Q: What is the target?

A: It is a phage integrase SAM-like domain-containing protein from Alistipes, possibly just one domain of it. The site is a mostly helical surface with adjoining loops, mixing charged and hydrophobic side chains.

Q: My binder is an antibody Fv, with residues numbered sequentially along each chain.

Target: MGDDCRLLQTFNEYLADFLKRVDKDRAYFTYEDYCLRRRRLAAFLEYEYHVKDIPFKEPKGDFIDKFVVYLSTVKGIASGTIHAGVKKLRLMTYTVYKNGWVSVDPFAGFHVKPTYAERRYLPCNWSSRSS

Starting design: VH: DVQLQESGPSLVKPSQTLSLTCSVTGDSVADDYWSWIRKFPGNRLEYMGYVNYSGRTLYNPSLKSRISITRDTSKNQYYLDLNSVTTEDTATYYCANKFDFYWGQGTLVTVSA VL: DIVLTQSPATLSVTPGNSVSLSCRASQSVEDFLHWYQQKSHESPRLLIKYVSQLMSGIPSRFSGSGSGTDFTLSINSVETEDFGMYFCQQTYGIISTFGGGTKLEIK

Structure prediction before any mutation:
């Protein structure tokens, strides 16, 4: 289950669902903010790992540190702005994990809980039937 | 540290185009959402619109297609063009980052014959 | 458009006293309500985002509360540097809007 899920693809599917809820119980401002965070992460994956996406497995321990360095040194973004954006990214990945879209939080580090099996919304592969 | 600095003429004649530049340091115009906001005499603030990382824009309908927001990512700048101005467009114009809520110093543009 | 109505328009206060500024929205903006201070000849300064999140460097005498349509900015023990204009902003709607402002002045 978790091995079949891709990080950025899961965000695409989550954001597509998010957009359908805008003006009901989701704000367009948040949708745009999350799209920005996904885009920056996608650019980093191409820069650092030369890939378009990665498995939703737990990242290596220095993943966030490398992302921060990339934003600072390659994109020229000031430290305060970087840290605010990383907090938003972590909130988005935690929300996807908490709501059962994936079985792990890629930025939780060593504290990945075994499962939210009794509270699953949809497995990641559910979305592949529509793509 | 992030800085946004507006520049352009301080006086524009009615019916002409108001054109302003926002120069950004410490952040990336290519990789974010960048806004223009204006403050009229009497302290009324109006959100004018934004341009984002893909070059897409969203404009306040009140400006009736008079507005254009563009960017030059190689210069790390973005721009405001407001066509067919009248004296009611006299305001202090600010560039701003949409999601991190930081603003430039503002530049007063007076529309007068 | 979502209209934000700030009251009072002018608030006179003796330094050391506490005040509350009101912002009311014409429809729910959930928690997408932010507060700015603007002094003469300066750009707006973000004090509080998302109703109650105090920005770094803003004194703790500032606080925000409310939800939905009714929001309050509170200043405990006003200092002389606090005088100026205060604006609320909503970012819930596709087009952001601002309140008309409250002028905080010395009594």
């Amino acid at each position: 289950m978790g091995d079949d899920c891709r990080l950025l693809q899961t965000f695409n599917e989550y954001l597509a669902d998010f957009l359908k809820r805008v003006d009901k119980d989701r704000a367009y401002f948040t949708y745009e903010d999350y799209c920005l965070r996904r885009r920056r992460l996608a650019a980093f994956l191409e820069y650092e790992y030369h890939v378009k996406d990665i498995p939703f497995k737990e990242p290596k321990g220095d993943f966030i540190d490398k992302f921060v360095v990339y934003l600072s040194t390659v994109k020229g973004i000031a430290s305060g702005t970087i840290h605010a954006g990383v907090k938003k990214l972590r909130l988005m990945t935690y929300t996807v994990y908490k709501n059962g879209w994936v079985s792990v939080d890629p930025f939780a580090g060593f504290h990945v809980k075994p499962t939210y099996a009794e509270r699953r919304y949809l497995p990641c592969n559910w979305s592949s039937r529509s793509s | 540290d992030v800085q946004l600095q507006e520049s352009g003429p301080s006086l524009v004649k009615p019916s002409q185009t108001l054109s302003l530049t926002c120069s950004v340091t410490g952040d990336s115009v290519a990789d974010d959402y960048w806004s223009w906001i204006r403050k009229f005499p009497g302290n009324r603030l109006e959100y004018m619109g934004y341009v984002n990382y893909s070059g897409r824009t969203l404009y306040n309908p009140s400006l009736k297609s008079r507005i254009s927001i563009t960017r030059d990512t190689s210069k790390n700048q973005y721009y405001l063009d407001l066509n067919s101005v009248t004296t009611e467009d006299t305001a202090t114009y600010y560039c701003a980052n949409k999601f991190d809520f930081y603003w430039g110093q503002g530049t007063l543009v007076t529309v007068s014959a | 458009d979502i209209v934000l109505t700030q009251s009072p328009a002018t608030l006179s206060v003796t330094p050391g006293n506490s005040v509350s500024l009101s912002c009311r929205a014409s429809q729910s903006v959930e928690d997408f309500l932010h507060w700015y201070q603007q002094k003469s000849h300066e750009s707006p300064r973000l004090l509080i985002k998302y109703v109650s999140q105090l920005m770094s460097g803003i004194p703790s005498r500032f606080s925000g509360s409310g939800s939905g349509t009714d929001f309050t900015l509170s200043i405990n023990s006003v200092e002389t540097e606090d005088f100026g204009m205060y604006f609320c902003q909503q970012t819930y709607g596709i087009i952001s809007t601002f309140g008309g402002g409250t002028k905080l002045e010395i009594k």

How does it sit on the site?

A: The structures are computer models, so every effect on binding is a prediction rather than a measurement. H: marks the heavy chain, L: the light chain, and target residues have no prefix. Acidic residues in CDR-H1 pair with R39, R40 and K75. H:Y33 and H:F99 lie against E32 and L36, while CDR-H3 and the light chain gather around F29.

Q: Would ordering H:D31→W/L:F32→T give me a better binder than I have now?

A: No, a worse one is predicted. In CDR-H1, tryptophan rests against R40, A43 and K75 but gives up the aspartate's salt bridges to R39 and K75. In CDR-L1, the small threonine still touches A27 but loses F29. Either loss could outweigh a new salt bridge between H:D100 and R37. The starting design remains the parent, the best so far, on which each candidate is built.

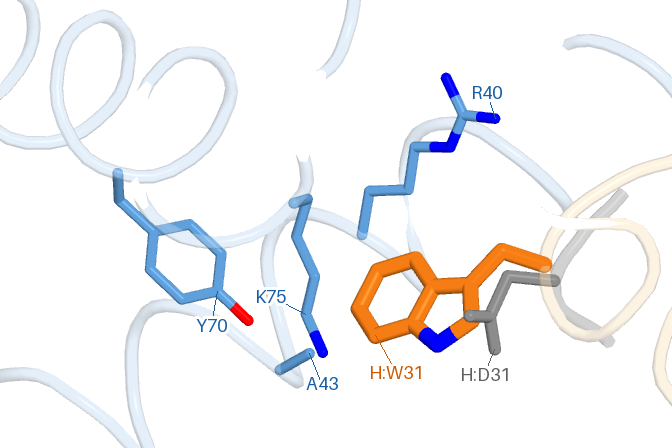
H:D31→W beside R40, A43 and K75, with the old side chain gray, the new one orange and target residues blue. Each close-up shows one of several predicted models, with close polar atoms joined by dashes; the text follows the consensus of the predictions, so the two can differ.

Q: Up, down or flat: how does H:D27→M affect binding?

A: Down, in the prediction. This CDR-H1 aspartate forms a salt bridge with R40, whereas methionine lies against T81. That uncharged contact seems a poor exchange beside an arginine, and the parent stays.

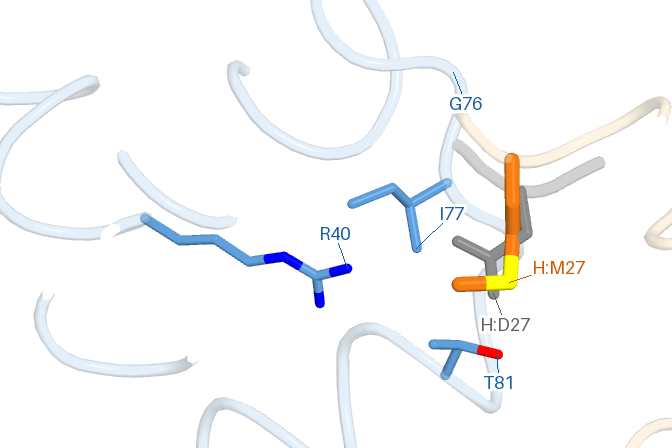
H:D27→M with R40, I77 and T81.

Q: What is the expected binding consequence of H:D32→G?

A: Decline. This CDR-H1 aspartate also pairs with R40, and glycine only grazes L36 and R40. The pose shifts and H:D31 forms its own salt bridge to R40, apparently without making up the loss. A more flexible loop may add to the cost. The change is dropped.

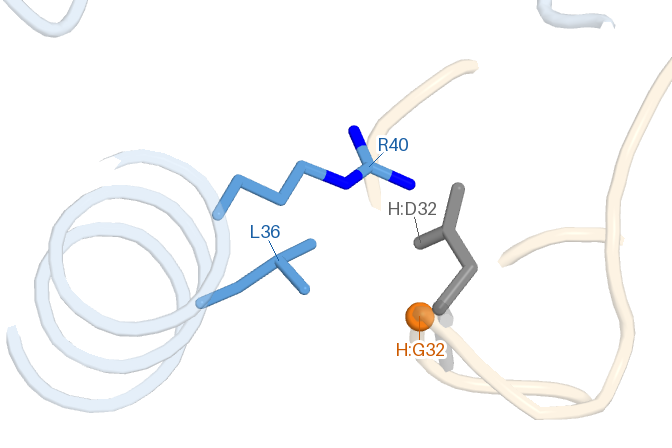
H:D32→G near L36 and R40.

Q: Does L:T91→I improve binding to the target?

A: No, it is predicted to make binding worse. Both residues touch F29 from CDR-L3, but with isoleucine present, L:F32 loses F29 and L:Y92 loses A27. The larger side chain may crowd its neighbours, and H:D100 reaching R37 does not rescue it. Threonine stays.

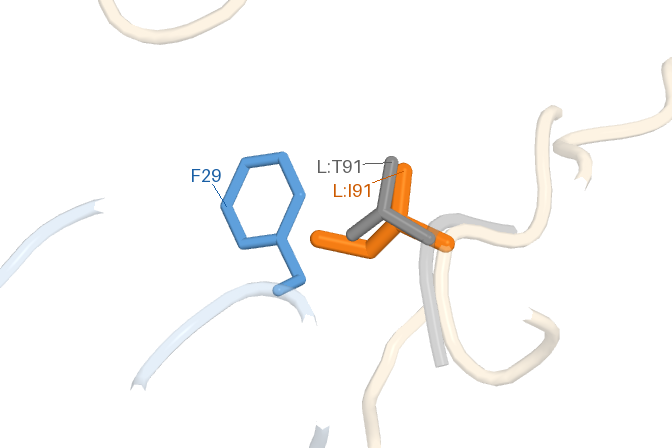
L:T91→I next to F29.

Q: How would you characterise the impact of H:Y33→A/L:Y92→F on the bound state?

A: The modelled bound state is greatly destabilised. In CDR-H1, alanine hardly reaches L36, where the tyrosine ring covers both E32 and L36. In CDR-L3, phenylalanine keeps the A27 contact, though nearby L:I94 loses Y28. H:D100 again gains R37. The missing ring is the likelier cause, but the changes come together, and neither is kept.

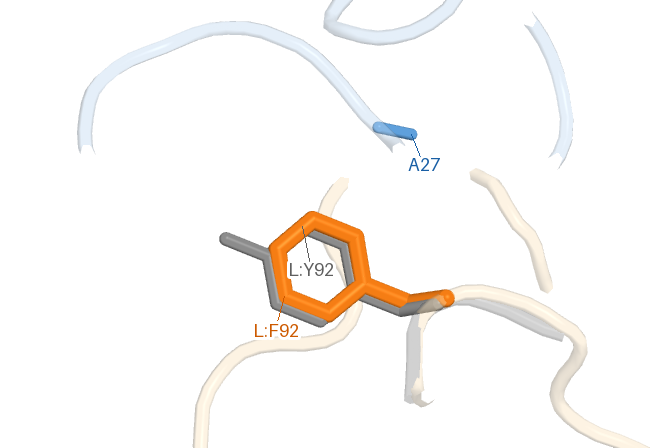
L:Y92→F beside A27.

Q: Is H:D100→S/L:F32→R affinity-enhancing, affinity-reducing or affinity-neutral?

A: Strongly affinity-reducing, by prediction. H:D100 in CDR-H3 only brushes R37, T81 and A84, and serine makes no lasting contact. The arginine keeps A27 and hydrogen-bonds to T30 but loses F29. Putting a charge in place of that hydrophobic contact could be costly, though the serine may share the blame. The parent is unchanged.

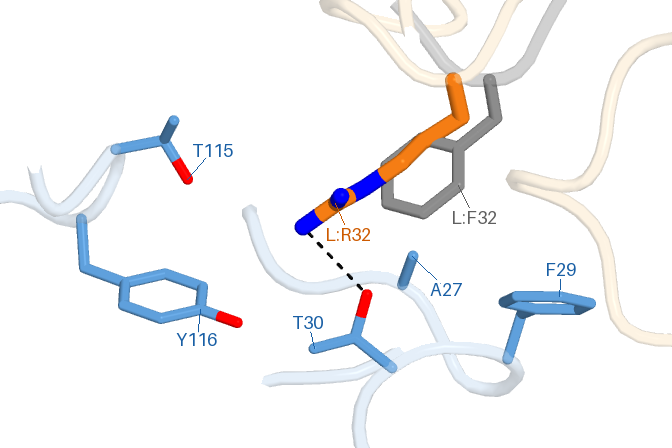
L:F32→R with A27, F29 and T30.

Q: Would ordering L:F32→L give me a better binder?

A: Yes, a better binder is predicted. Leucine touches both A27 and F29, as phenylalanine does and as threonine and arginine do not. A smaller hydrophobic side chain may fit more comfortably here. The contacts alone do not explain the gain, since H:D31 stops packing against K75 and H:Y50 against E32. This candidate becomes the parent.

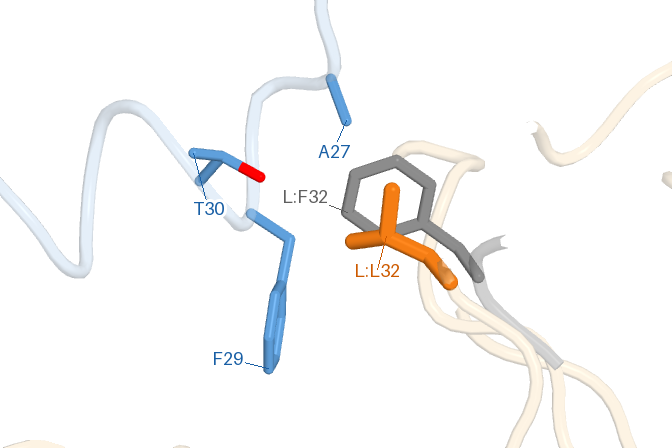
L:F32→L with A27, F29 and T30.

Q: Up, down or flat for H:D31→E?

A: Up, as modelled. Glutamate keeps the K75 salt bridge and the backbone hydrogen bond to R40. It gives up R39 but now lies along K75 and I77, so the extra methylene seems to add packing while preserving the charge that tryptophan lacks. H:D27 also settles against A78, hydrogen-bonding to its backbone, and H:Y50 regains its packing with E32. The change joins L:F32→L in the parent.

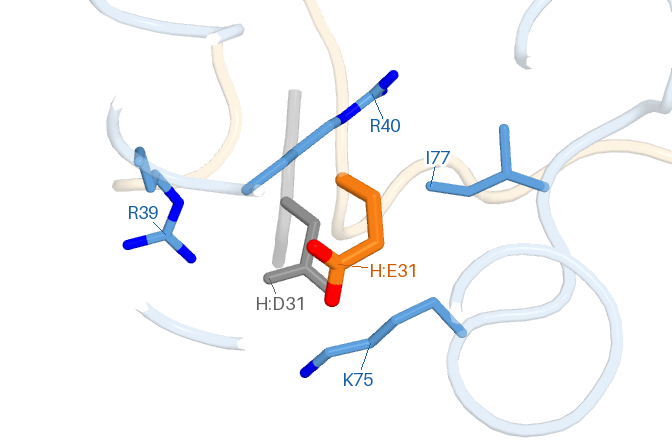
H:D31→E among R39, R40, K75 and I77.

Q: What verdict describes the predicted effect of H:Y53→D/H:K98→Y on binding?

A: Improvement. In CDR-H2, aspartate keeps the L36 contact and replaces the tyrosine's packing against R39 with a salt bridge, supplying a partner this arginine lost with H:D31→E. In CDR-H3, the new tyrosine still meets F29 but forfeits the lysine's salt bridge to E32. Around them, H:Y33 gains hydrogen bonds to E32 and R39, H:Y50 switches from E32 to Y28, and L:L32 loses A27. The new charge pair and an aromatic neighbour for F29 are both plausible benefits, but their shares cannot be separated. Both carry forward.

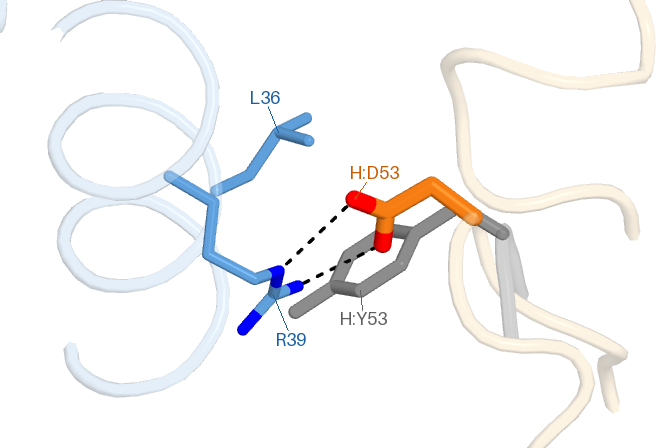
H:Y53→D with L36 and R39.

Q: Does H:F99→Y improve binding?

A: No, predicted binding is much worse. This CDR-H3 phenylalanine nestles among F29, E32, D33 and L36. Tyrosine adds hydrogen bonding with the backbone at F29 and D33 but loses L36, while H:F101 loses F29 and H:Y102 loses T81. The hydroxyl probably displaces a snugly fitted ring, at a cost that new contacts here and elsewhere cannot repay. Phenylalanine stays.

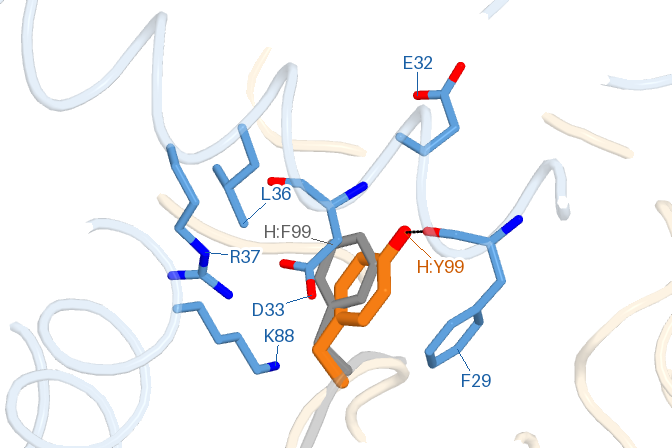
H:F99→Y among F29, E32, D33 and L36.

Q: What does H:D100→N do to the bound state?

A: The modelled bound state is essentially unaltered. In this parent the aspartate rests against T81, and asparagine just skims T81 and A84. H:Y102 loses T81 as H:D27 gains a hydrogen bond to it. The charge appears dispensable when the shape is similar, but with no gain the parent keeps aspartate.

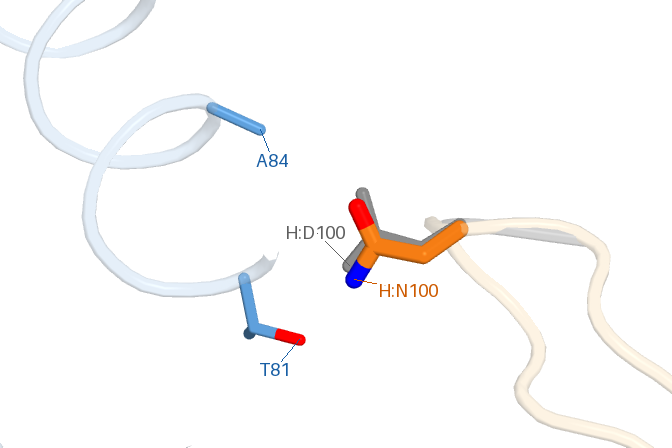
H:D100→N near T81 and A84.

Q: How would you categorise H:Y33→L/L:Y50→E for affinity?

A: It is expected to be strongly affinity-reducing. Leucine still touches E32 and L36 but lacks the tyrosine's ring and its hydrogen bonds to E32 and R39. In CDR-L2, a tyrosine that lightly brushes F29 and K88 becomes a glutamate paired with K88. Neither that salt bridge nor new hydrogen bonds from H:Y50 and L:Y92 save the candidate. Either change could be responsible, and both are dropped.

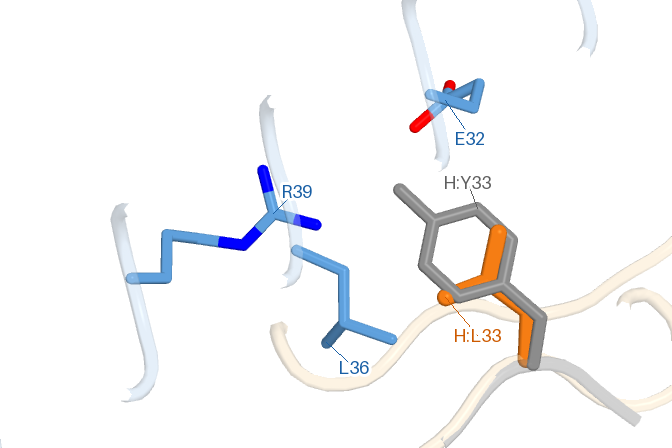
H:Y33→L with E32, L36 and R39.

Q: Would ordering H:Y33→F get me a better binder?

A: No, an equivalent one is predicted. Phenylalanine keeps the packing against E32 and L36 and loses the hydrogen bonds to E32 and R39, so the hydroxyl seems to add little. The ring may be what counts, although alanine and leucine appear here only alongside other changes. The parent keeps tyrosine.

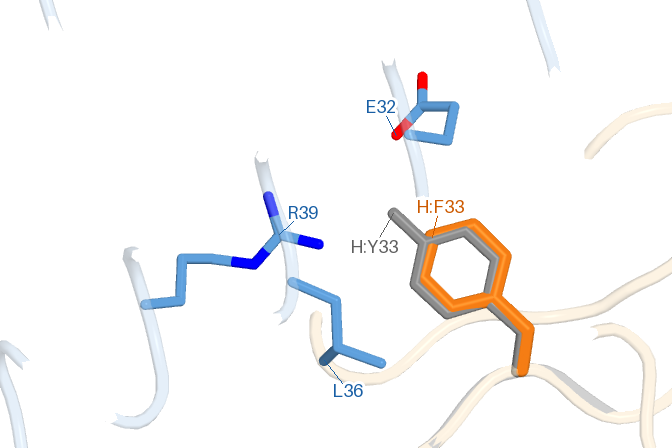
H:Y33→F with E32, L36 and R39.

Q: Is binding up, down or flat with H:D100→G?

A: Sharply down, in the prediction. Glycine loses T81, and the effects spread: H:Y102 also loses T81, H:D27 its hydrogen bond to A78, and H:D32 its salt bridge to R40. Gains at E32, A27 and Y28 do not compensate. Since asparagine is tolerated, this side chain may matter mainly for holding CDR-H3 in shape. The parent stands.

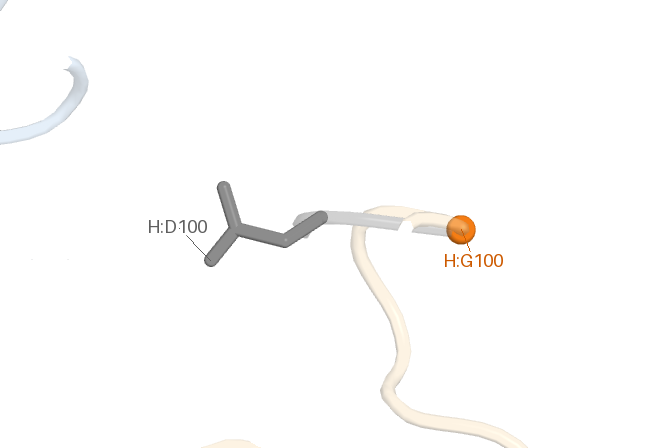
H:D100→G, with no target residue close enough to be drawn.

Q: Which design comes out best overall?

A: The one carrying H:D31→E/H:Y53→D/H:K98→Y/L:F32→L. Its predicted binding is far better than the starting design's, and its interface is modelled with confidence.

Final design: VH: DVQLQESGPSLVKPSQTLSLTCSVTGDSVAEDYWSWIRKFPGNRLEYMGYVNDSGRTLYNPSLKSRISITRDTSKNQYYLDLNSVTTEDTATYYCANYFDFYWGQGTLVTVSA VL: DIVLTQSPATLSVTPGNSVSLSCRASQSVEDLLHWYQQKSHESPRLLIKYVSQLMSGIPSRFSGSGSGTDFTLSINSVETEDFGMYFCQQTYGIISTFGGGTKLEIK

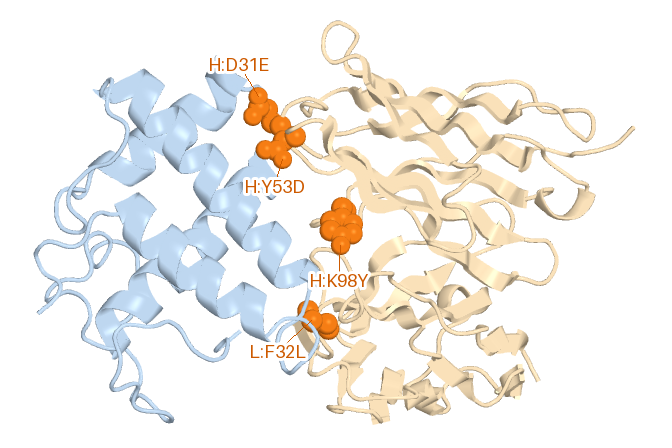
The final complex, with the target pale blue, the binder pale orange and the side chains that differ from the start as orange spheres.

Q: What does this target want from a binder?

A: The predictions favor acidic side chains facing its basic patch: H:E31 for K75, H:D32 for R40 and H:D53 for R39, with H:D27 retained beside A78. Against E32 and L36, they favor phenylalanine at H:99 and either tyrosine or phenylalanine at H:33. Around F29, the preferred set includes H:Y98, a compact H:100-adjacent arrangement with H:F101, the small L:T91 and the hydrophobic L:L32. Support for H:D53 and H:Y98 applies only to the pair. H:100 itself accepts aspartate or asparagine.

The models argue against removing the CDR-H1 acids, placing glycine at H:32 or H:100, enlarging L:T91 to isoleucine, or adding a hydroxyl to H:F99. A new hydrogen bond or salt bridge is not expected to help much if existing packing is lost to make it.